# Tuning an antibody against a thioesterase domain

The surface covered by this antibody Fv is a patch of strands and loops on a thioesterase domain-containing protein from Acidaminococcaceae. It mixes charged side chains, aromatic rings and accessible backbone. All structures here are modelled, and every binding outcome is a prediction drawn from them, not a measurement.

Target: MNKTECLQLLKKFEGSTFIEYCGLKLEDADCGWVRASMPVKEEITNPFGFIHGGAIATLIDTTGGIVCWTVGCKVCTLNLSTSFMDNVKVGHTVFAEANVTCKTNHVIFTEVKVFSDTGDILARGNATMYIVGAYDKIPPRW

Starting Fv: VH: EVQLQESGPSLVKPSQTLSLTCSVTGDSITRLDLSWIRKFPGNKLEYMGYIKFNGDAYYHPSLKSRISITRDTSKNQYYLQLNSVTTEDTATYYCARHVFAYWGQGTSVTVSS VL: DIVLTQSPATLSVTPGDSVSLSCRASQSVENKLHWYQQKSHESPRLLIKYADELSSGIPSRFSGSGSGTDFTLSINSVETEDFGMYFCQQTKGEISTFGGGTKLEIK

Backbone model:
């Protein structure tokens, strides 16, 4: 996709009920790259008031999938690997930047960096995405 | 390590435009927002506005008619313009990032004839 | 604009005293309230973020508390390097604002 087509993704993106519950928003996109934000709401914290590792993994999986649309592919997740480096509590906003690192005939490899609104690196993820079809229009809800 | 440094004139005449630069080293400016803050001689801080990672700028309502915040991603720099300055714009000007854990050194600007 | 009112305006203390500085918001800012120290001729230094998170490299004698509209910065056993200006800042509103400051000075 070119930049104009990627920006249309931002305008037409509707998350699943789960993604909307987490508050994940697409902020920007280009071919092979996306950026998203997610406010740390109480509903997605662990018992100590910090963002749940599963919420971070949701951000990584979602952006790792959406970035594949920008290179013309519908995908499903084969593997998700997450290294947790730091954490933040309720009130913060976290960001993810996902990049396509390699595209084969059947698989797309992606990398995701997660960082806080204070600039701290929170996590790094790798996602392996299986190509299930061509992306030639806005996909169904996640 | 991320570093911020303000530069520009230390003296500006009333009715002129104040132009300042914030130079960033140690990271690309395409990922994070930047804010301009000023401190008046009476130790009062004013949040002037900010520019998002994507280039969209937002301003304090009291300054909206005469302020402009921009950037040049190729130079890794941010810019502040304040039009029609008066002696009441005399202040130390700062650029800051990351819920303001990172501040520049500040640059003092005097507005006088 | 969300107005932040800091009190007292000036606080005179002897090193070793424990003190509390107040910041009151005109409407709820949740936990999006931050505290800074600024000494003469220096840039502001972030002490406390999100009401009660100690910033990296800040001594443990500093602590923050509060939520909503009423916030407190506490300094347990003031040291001579602690004298200077203290500001609160809110980041809940679309445009951030600062309090008027509290000057901490030697008695």
């Amino acid at each position: 996709m070119n930049k104009t087509e990627c920006l249309q993704l931002l305008k037409k993106f509707e998350g699943s009920t789960f993604i909307e519950y987490c508050g994940l928003k697409l902020e920007d996109a280009d071919c092979g790259w996306v950026r998203a934000s997610m406010p740390v709401k109480e509903e997605i914290t662990n018992p100590f008031g910090f963002i749940h590792g599963g919420a971070i993994a949701t951000l990584i999986d979602t952006t790792g999938g959406i970035v594949c649309w920008t290179v013309g592919c519908k995908v499903c997740t084969l593997n998700l690997s997450t290294s947790f480096m730091d954490n933040v509590k309720v009130g913060h906003t976290v960001f993810a930047e996902a990049n396509v690192t390699c595209k084969t005939n059947h698989v797309i490899f992606t990398e995701v960096k997660v960082f806080s609104d204070t600039g701290d690196i929170l996590a790094r993820g790798n996602a392996t995405m299986y190509i299930v079809g061509a992306y030639d229009k806005i996909p169904p809800r996640w | 390590e991320v570093q911020l440094q303000e530069s520009g004139p230390s003296l500006v005449k009333p009715s002129q435009t104040l132009s300042l630069t914030c130079s960033v080293t140690g990271d690309s400016i395409t990922r994070l927002d930047l804010s301009w803050i000023r401190k008046f001689p009476g130790n009062k801080l004013e949040y002037m506005g900010y520019i998002k990672f994507n280039g969209d700028a937002y301003y304090h309502p009291s300054l909206k008619s005469r302020i402009s915040i921009t950037r040049d991603t190729s130079k890794n720099q941010y810019y502040l313009q304040l039009n029609s300055v008066t002696t009441e714009d005399t202040a130390t000007y700062y650029c800051a990032r990351h819920v303001f854990a990172y501040w520049g050194q500040g640059t003092s600007v005097t507005v006088s004839s | 604009d969300i107005v932040l009112t800091q009190s007292p305006a000036t606080l005179s203390v002897t090193p070793g005293d424990s003190v509390s500085l107040s910041c009151r918001a005109s409407q709820s800012v949740e936990n999006k309230l931050h505290w800074y120290q600024q000494k003469s001729h220096e840039s502001p230094r972030l002490l406390i973020k999100y009401a009660d998170e100690l910033s990296s490299g800040i001594p443990s004698r500093f602590s923050g508390s509060g939520s909503g509209t009423d916030f407190t910065l506490s300094i347990n056993s003031v040291e001579t390097e602690d004298f200077g200006m203290y500001f609160c800042q809110q980041t809940k509103g679309e445009i951030s604002t600062f309090g008027g400051g509290t000057k901490l000075e030697i008695k």

Numbering runs sequentially along each chain, and antibody residues are marked VH or VL. Each design is compared with the parent, the best design so far.

## Design 1

Under VL K32R/K49E/Y50G, predicted affinity falls steeply. The model finds no reliable pose. In the parent, VL K49 forms a salt bridge with target D120, while VL Y50 rests on target G91 and H92 and hydrogen-bonds to target D117. Reversing the charge and removing the ring could each be costly.

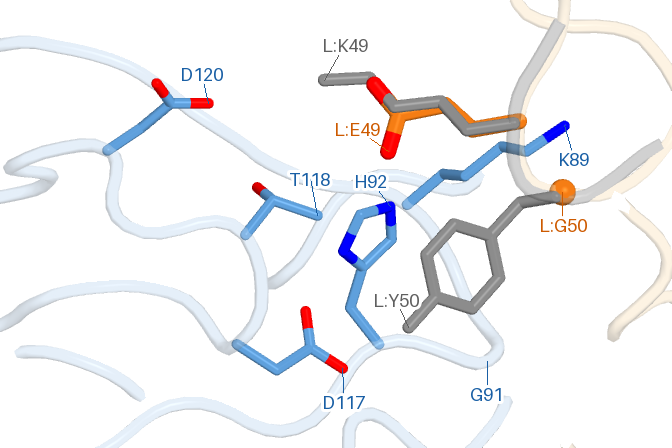
VL Y50G and K49E, overlaid on the parent's pose near target H92, D117 and D120, with old side chains gray, new ones orange and target residues blue. Only one of the repeated predictions is pictured each time, with dashes for its possible hydrogen bonds; a bond that most other predictions lack is treated as absent in the text.

## Design 2

Once VH L32I/F53Y and VL Y50F are introduced, the Fv is expected to bind far more loosely. The mutations look conservative, yet no dependable pose emerges. All three alter contacts: VH L32 lies against target F115, VH F53 covers target E27, D28 and R35, and VL Y50 loses the hydroxyl suited to target D117.

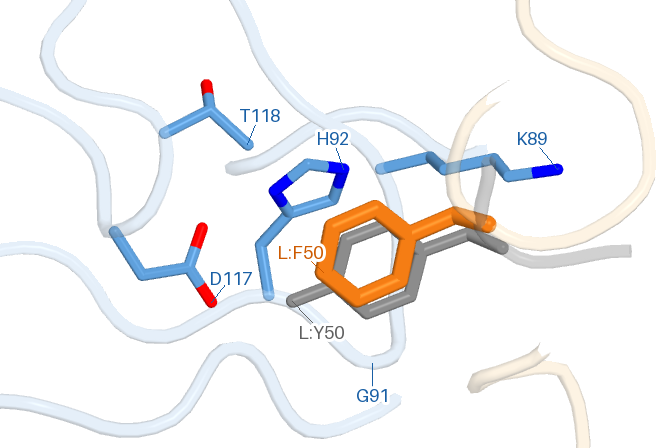
VL Y50F beside target G91, H92 and D117.

## Design 3

Against the parent, VH K52Y is predicted to make a much poorer binder. The lysine only grazes target E27, but the variant has no credible pose. Lost charge attraction or crowding by the ring might be responsible; the contacts do not settle it.

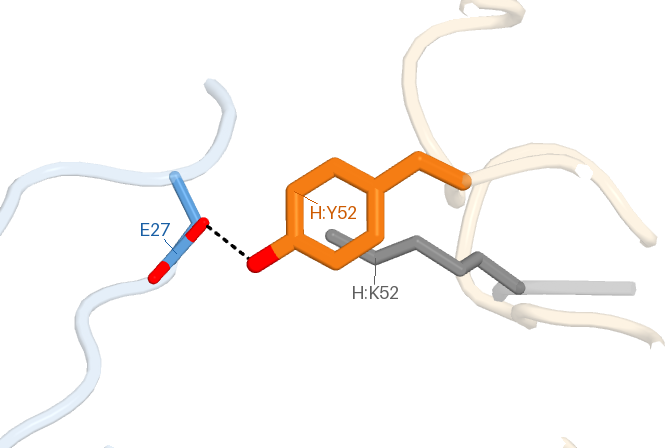
VH K52Y beside target E27.

## Design 4

With VH H98N in place, predicted binding is stronger. The histidine merely brushes target D117, whereas asparagine nestles against target T118 and hydrogen-bonds to its backbone. The small amide seems to fit this loop better. This design becomes the parent.

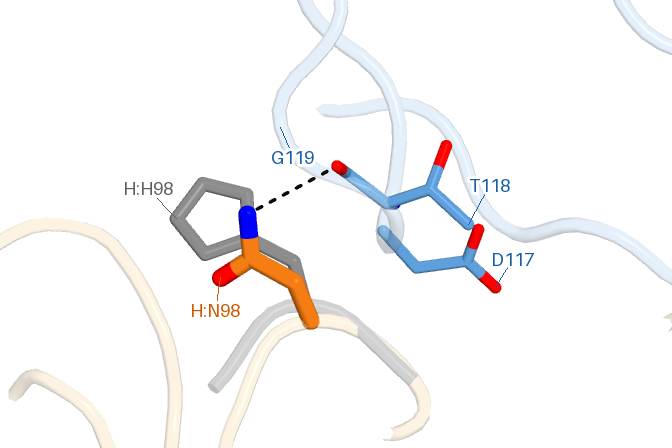
VH H98N beside target D117, T118 and G119.

## Design 5

Under VH R31K/F53N and VL Y50N, computed affinity drops sharply. No trustworthy pose remains. Two contacting rings disappear together, and lysine preserves the positive charge that VH R31 holds near target K113. The individual effects cannot be separated.

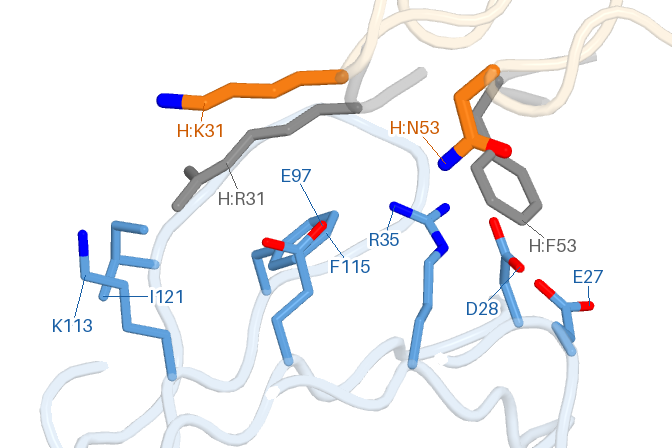
VH R31K and F53N, overlaid on the parent's pose near target E27, D28, R35 and K113.

## Design 6

Once VL Y50L is introduced, the Fv is predicted to bind more loosely. Leucine still lies against target G91 and H92, and it contacts target K89, but it cannot hydrogen-bond to target D117. VL K32 also loses its packing against target G91. Hydrophobic bulk apparently replaces only part of what tyrosine supplies.

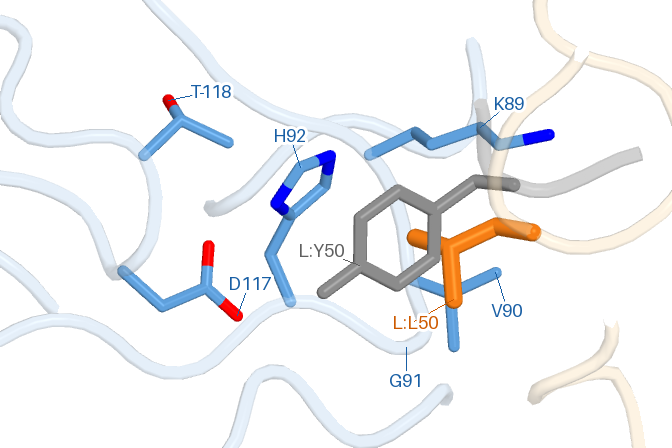
VL Y50L beside target K89, G91, H92 and D117.

## Design 7

Against the parent, VH R31L leaves predicted binding about the same. Leucine keeps both the backbone hydrogen bond to target R35 and the packing on target F115, while removing a like charge near target K113. These contacts evidently do not require arginine. The parent is retained.

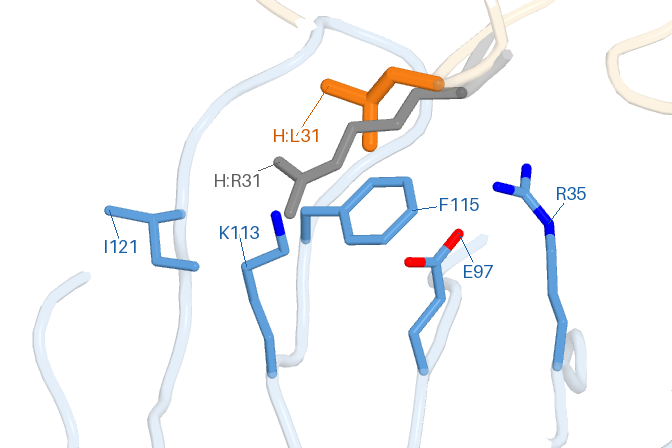
VH R31L beside target R35, K113 and F115.

## Design 8

With VH L34R/F53N in place, modelled binding is stronger. VH position 34 makes no lasting target contact as either residue, and VH N53 retains only target R35 of the ring's three partners.

The gain may arise elsewhere: VH R31 and R97 now hydrogen-bond to the backbone of target G119 and T118, respectively, and VH R31 no longer sits close to target K113. Neither mutation can be credited alone, and both pass into the new parent.

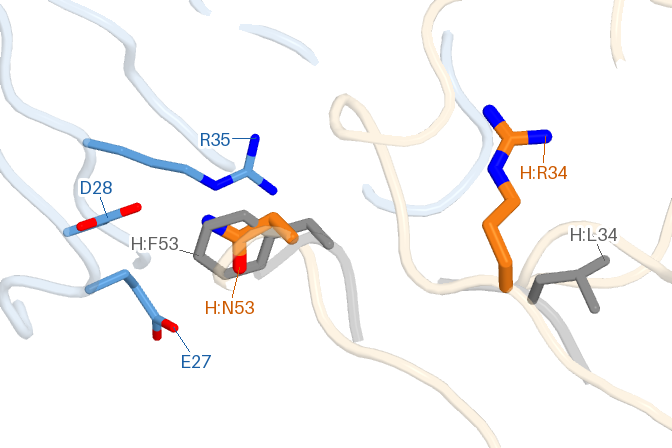
VH F53N and L34R, shown with target E27, D28 and R35.

## Design 9

Under VH N53D and VL D52E, predicted affinity declines. VH D53 gains a salt bridge to target R35 but sits near the like charge of target E27. VH R31 trades its bond to target G119 for a salt bridge with target E97, again approaching target K113. VL E52 loses a faint contact with target K89. Repulsion may offset the new ion pairs.

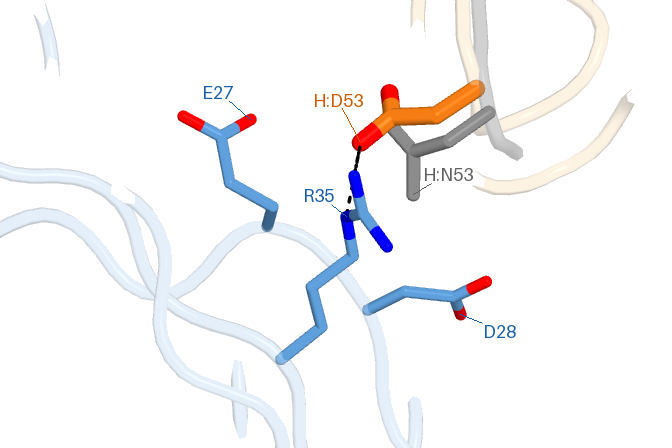
VH N53D beside target E27, D28 and R35.

## Design 10

Once VH T30I/R31H/R97K is introduced, the Fv is expected to bind much more loosely. VH position 30 still only skims target R35. VH H31 keeps its backbone bond to that residue but loses target F115 and G119, and VH K97 gives up the bond to target T118. These losses plausibly outweigh new packing of VH F100 on target T118.

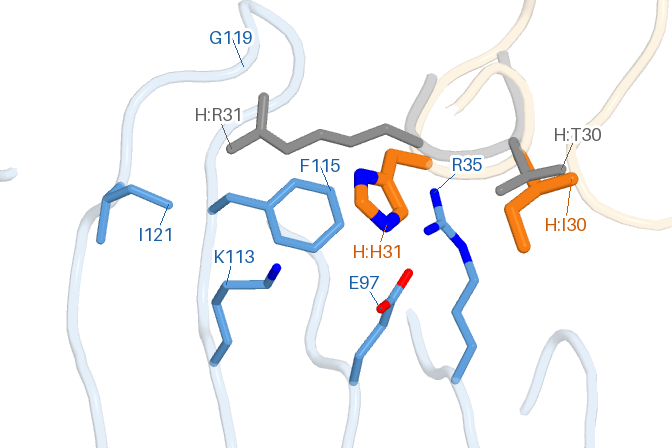
VH R31H and T30I near target R35, F115 and G119.

## Design 11

Against the parent, VH N54D with VL D52F is predicted to give a poorer binder. VH N54 rests against target D28, a contact the aspartate loses, perhaps through repulsion. VL F52 gains packing on target K89 but removes a complementary charge near it.

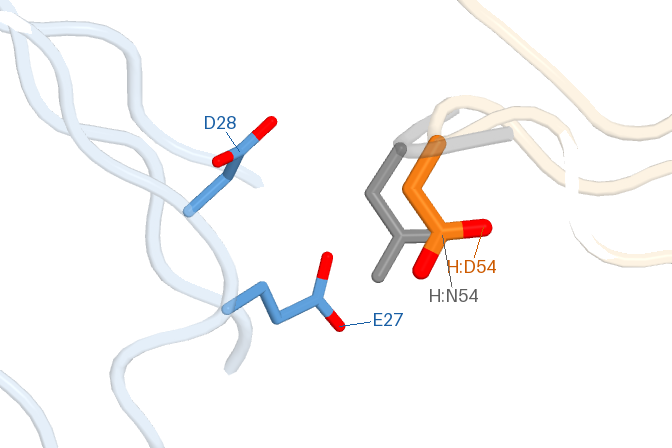
VH N54D beside target E27 and D28.

## Design 12

With VL K32Q/Y50R/E53H in place, computed binding is far weaker. The model cannot place the Fv with confidence. The mutations replace the tyrosine bonded to target D117 and the glutamate that lies against target K89 and hydrogen-bonds to target H92. A more positive loop may suit target K89 poorly.

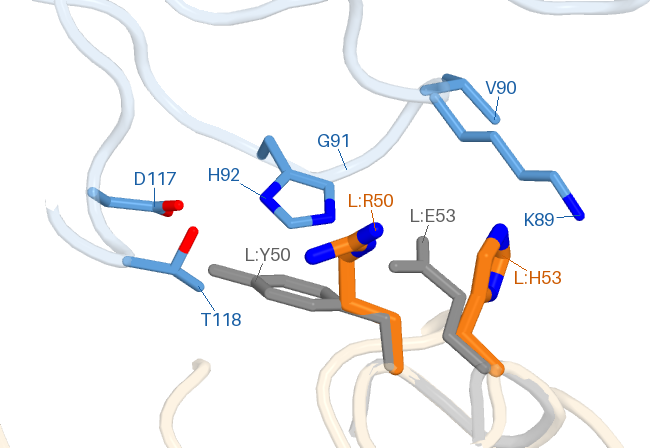
VL Y50R and E53H, overlaid on the parent's pose near target K89, H92 and D117.

## Design 13

Under VH L32F and VL Y50W/E53Q, predicted affinity falls a long way. Again the pose is unresolved. VH L32 fits against target F95, F115 and D117, where phenylalanine may be too large. Tryptophan at VL 50 adds bulk without the hydroxyl, and VL Q53 removes a charge beside target K89.

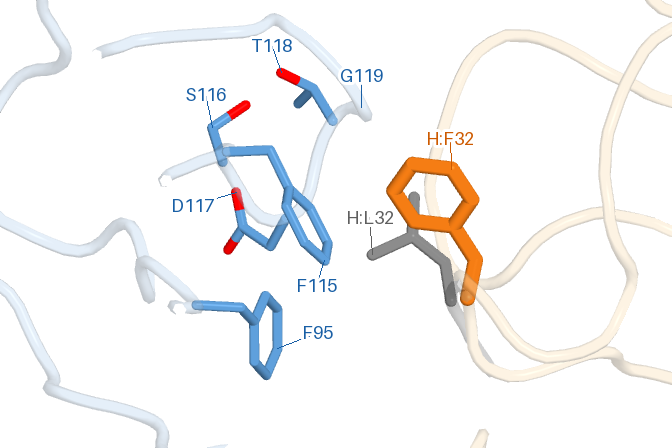
VH L32F, overlaid on the parent's pose near target F95, F115 and D117.

## Design 14

Once VH R31L/N53F/N98S is introduced, the Fv is predicted to bind more tightly. The restored VH F53 again spans target E27, D28 and R35. VH L31 gives up target G119 but keeps target R35 and F115, while VH S98, like the asparagine in this parent, only brushes target D117.

Broader ring packing is a plausible explanation, although no variant isolates it. All three mutations are carried forward.

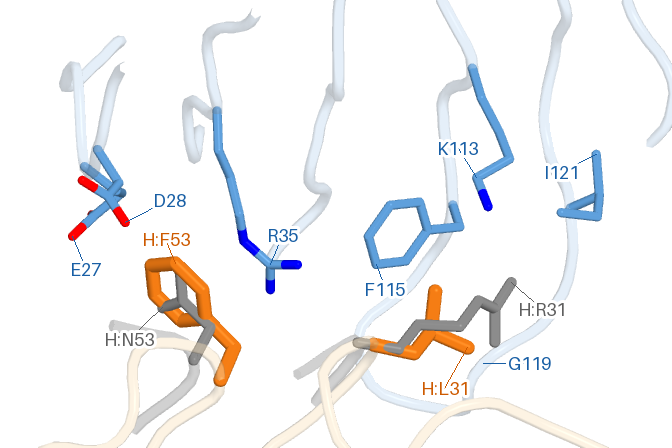
VH R31L and N53F near target E27, D28, R35 and F115.

## Design 15

Against the parent, VH T30L/R97Q is predicted to yield a poorer binder. VH L30 makes only glancing contact with target R35 and E97, and VH Q97 preserves the hydrogen bond to the backbone of target T118. The contacts offer little explanation for the decline.

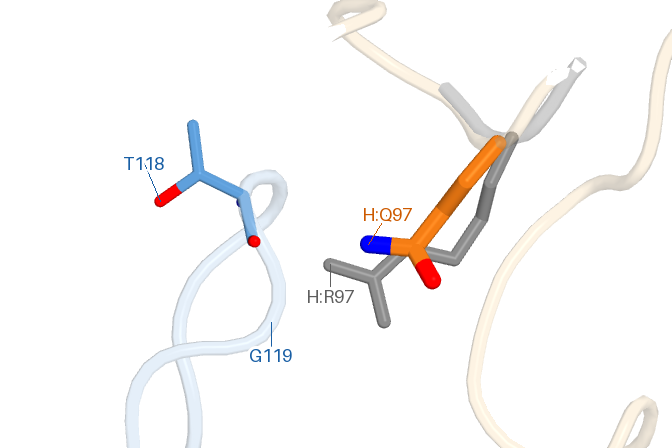
VH R97Q beside target T118 and G119.

## Design 16

With VH R97Q alone in place, predicted binding is weaker. Here glutamine loses the hydrogen bond and scarcely reaches target T118. Since design 15 declines even with that bond intact, arginine's charge or reach may matter beyond the bond itself.

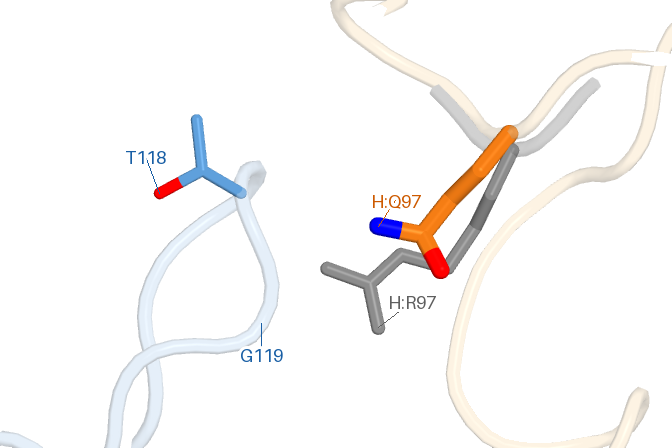
VH R97Q as a single mutation beside target T118 and G119.

## The resulting antibody

Design 14 is the best overall, with far stronger predicted binding than the starting Fv and a moderately confident modelled interface. Its net mutations are VH R31L/L34R/H98S; VH F53 is restored and VL is unchanged.

Final Fv: VH: EVQLQESGPSLVKPSQTLSLTCSVTGDSITLLDRSWIRKFPGNKLEYMGYIKFNGDAYYHPSLKSRISITRDTSKNQYYLQLNSVTTEDTATYYCARSVFAYWGQGTSVTVSS VL: DIVLTQSPATLSVTPGDSVSLSCRASQSVENKLHWYQQKSHESPRLLIKYADELSSGIPSRFSGSGSGTDFTLSINSVETEDFGMYFCQQTKGEISTFGGGTKLEIK

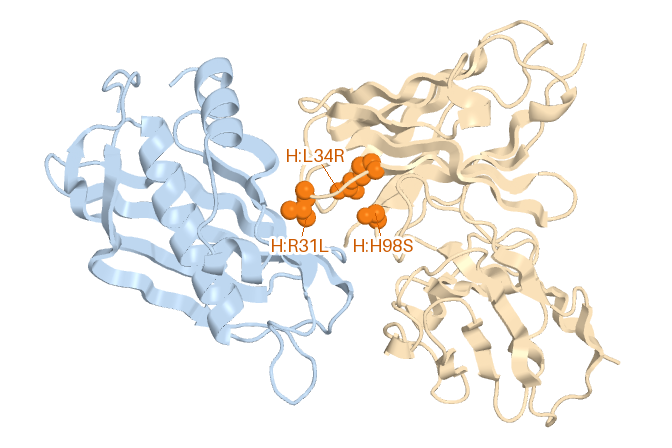
The final complex, with the target pale blue, the Fv pale orange and side chains that differ from the start shown as orange spheres.

## What the predictions favor

Along the target's strands, the predictions favor moderate hydrophobic packing: leucine at VH 31 against target F115, leucine at VH 32 against target F95, and phenylalanine at VH 53 across target E27, D28 and R35. Arginine at VH 31 and asparagine at VH 53 are also tolerated.

The target's loops call for hydrogen bonds, often to backbone. VH R97 bonds to target T118, VH V99 to target D117 and VL N31 to target V90. A small polar residue suits VH 98, and arginine is retained at VH 34 without direct contact. VL 50 favors tyrosine, whose ring covers target G91 and H92 while it bonds to target D117. VL E53 lies beside target K89 and bonds to target H92.

The predictions argue against replacing VL Y50 or VH R97, or placing tyrosine at VH 52. Less certainly, because these mutations occur only in combinations, they also disfavor extra bulk at VH 32, replacing VL E53, and acidic side chains near target E27 and D28.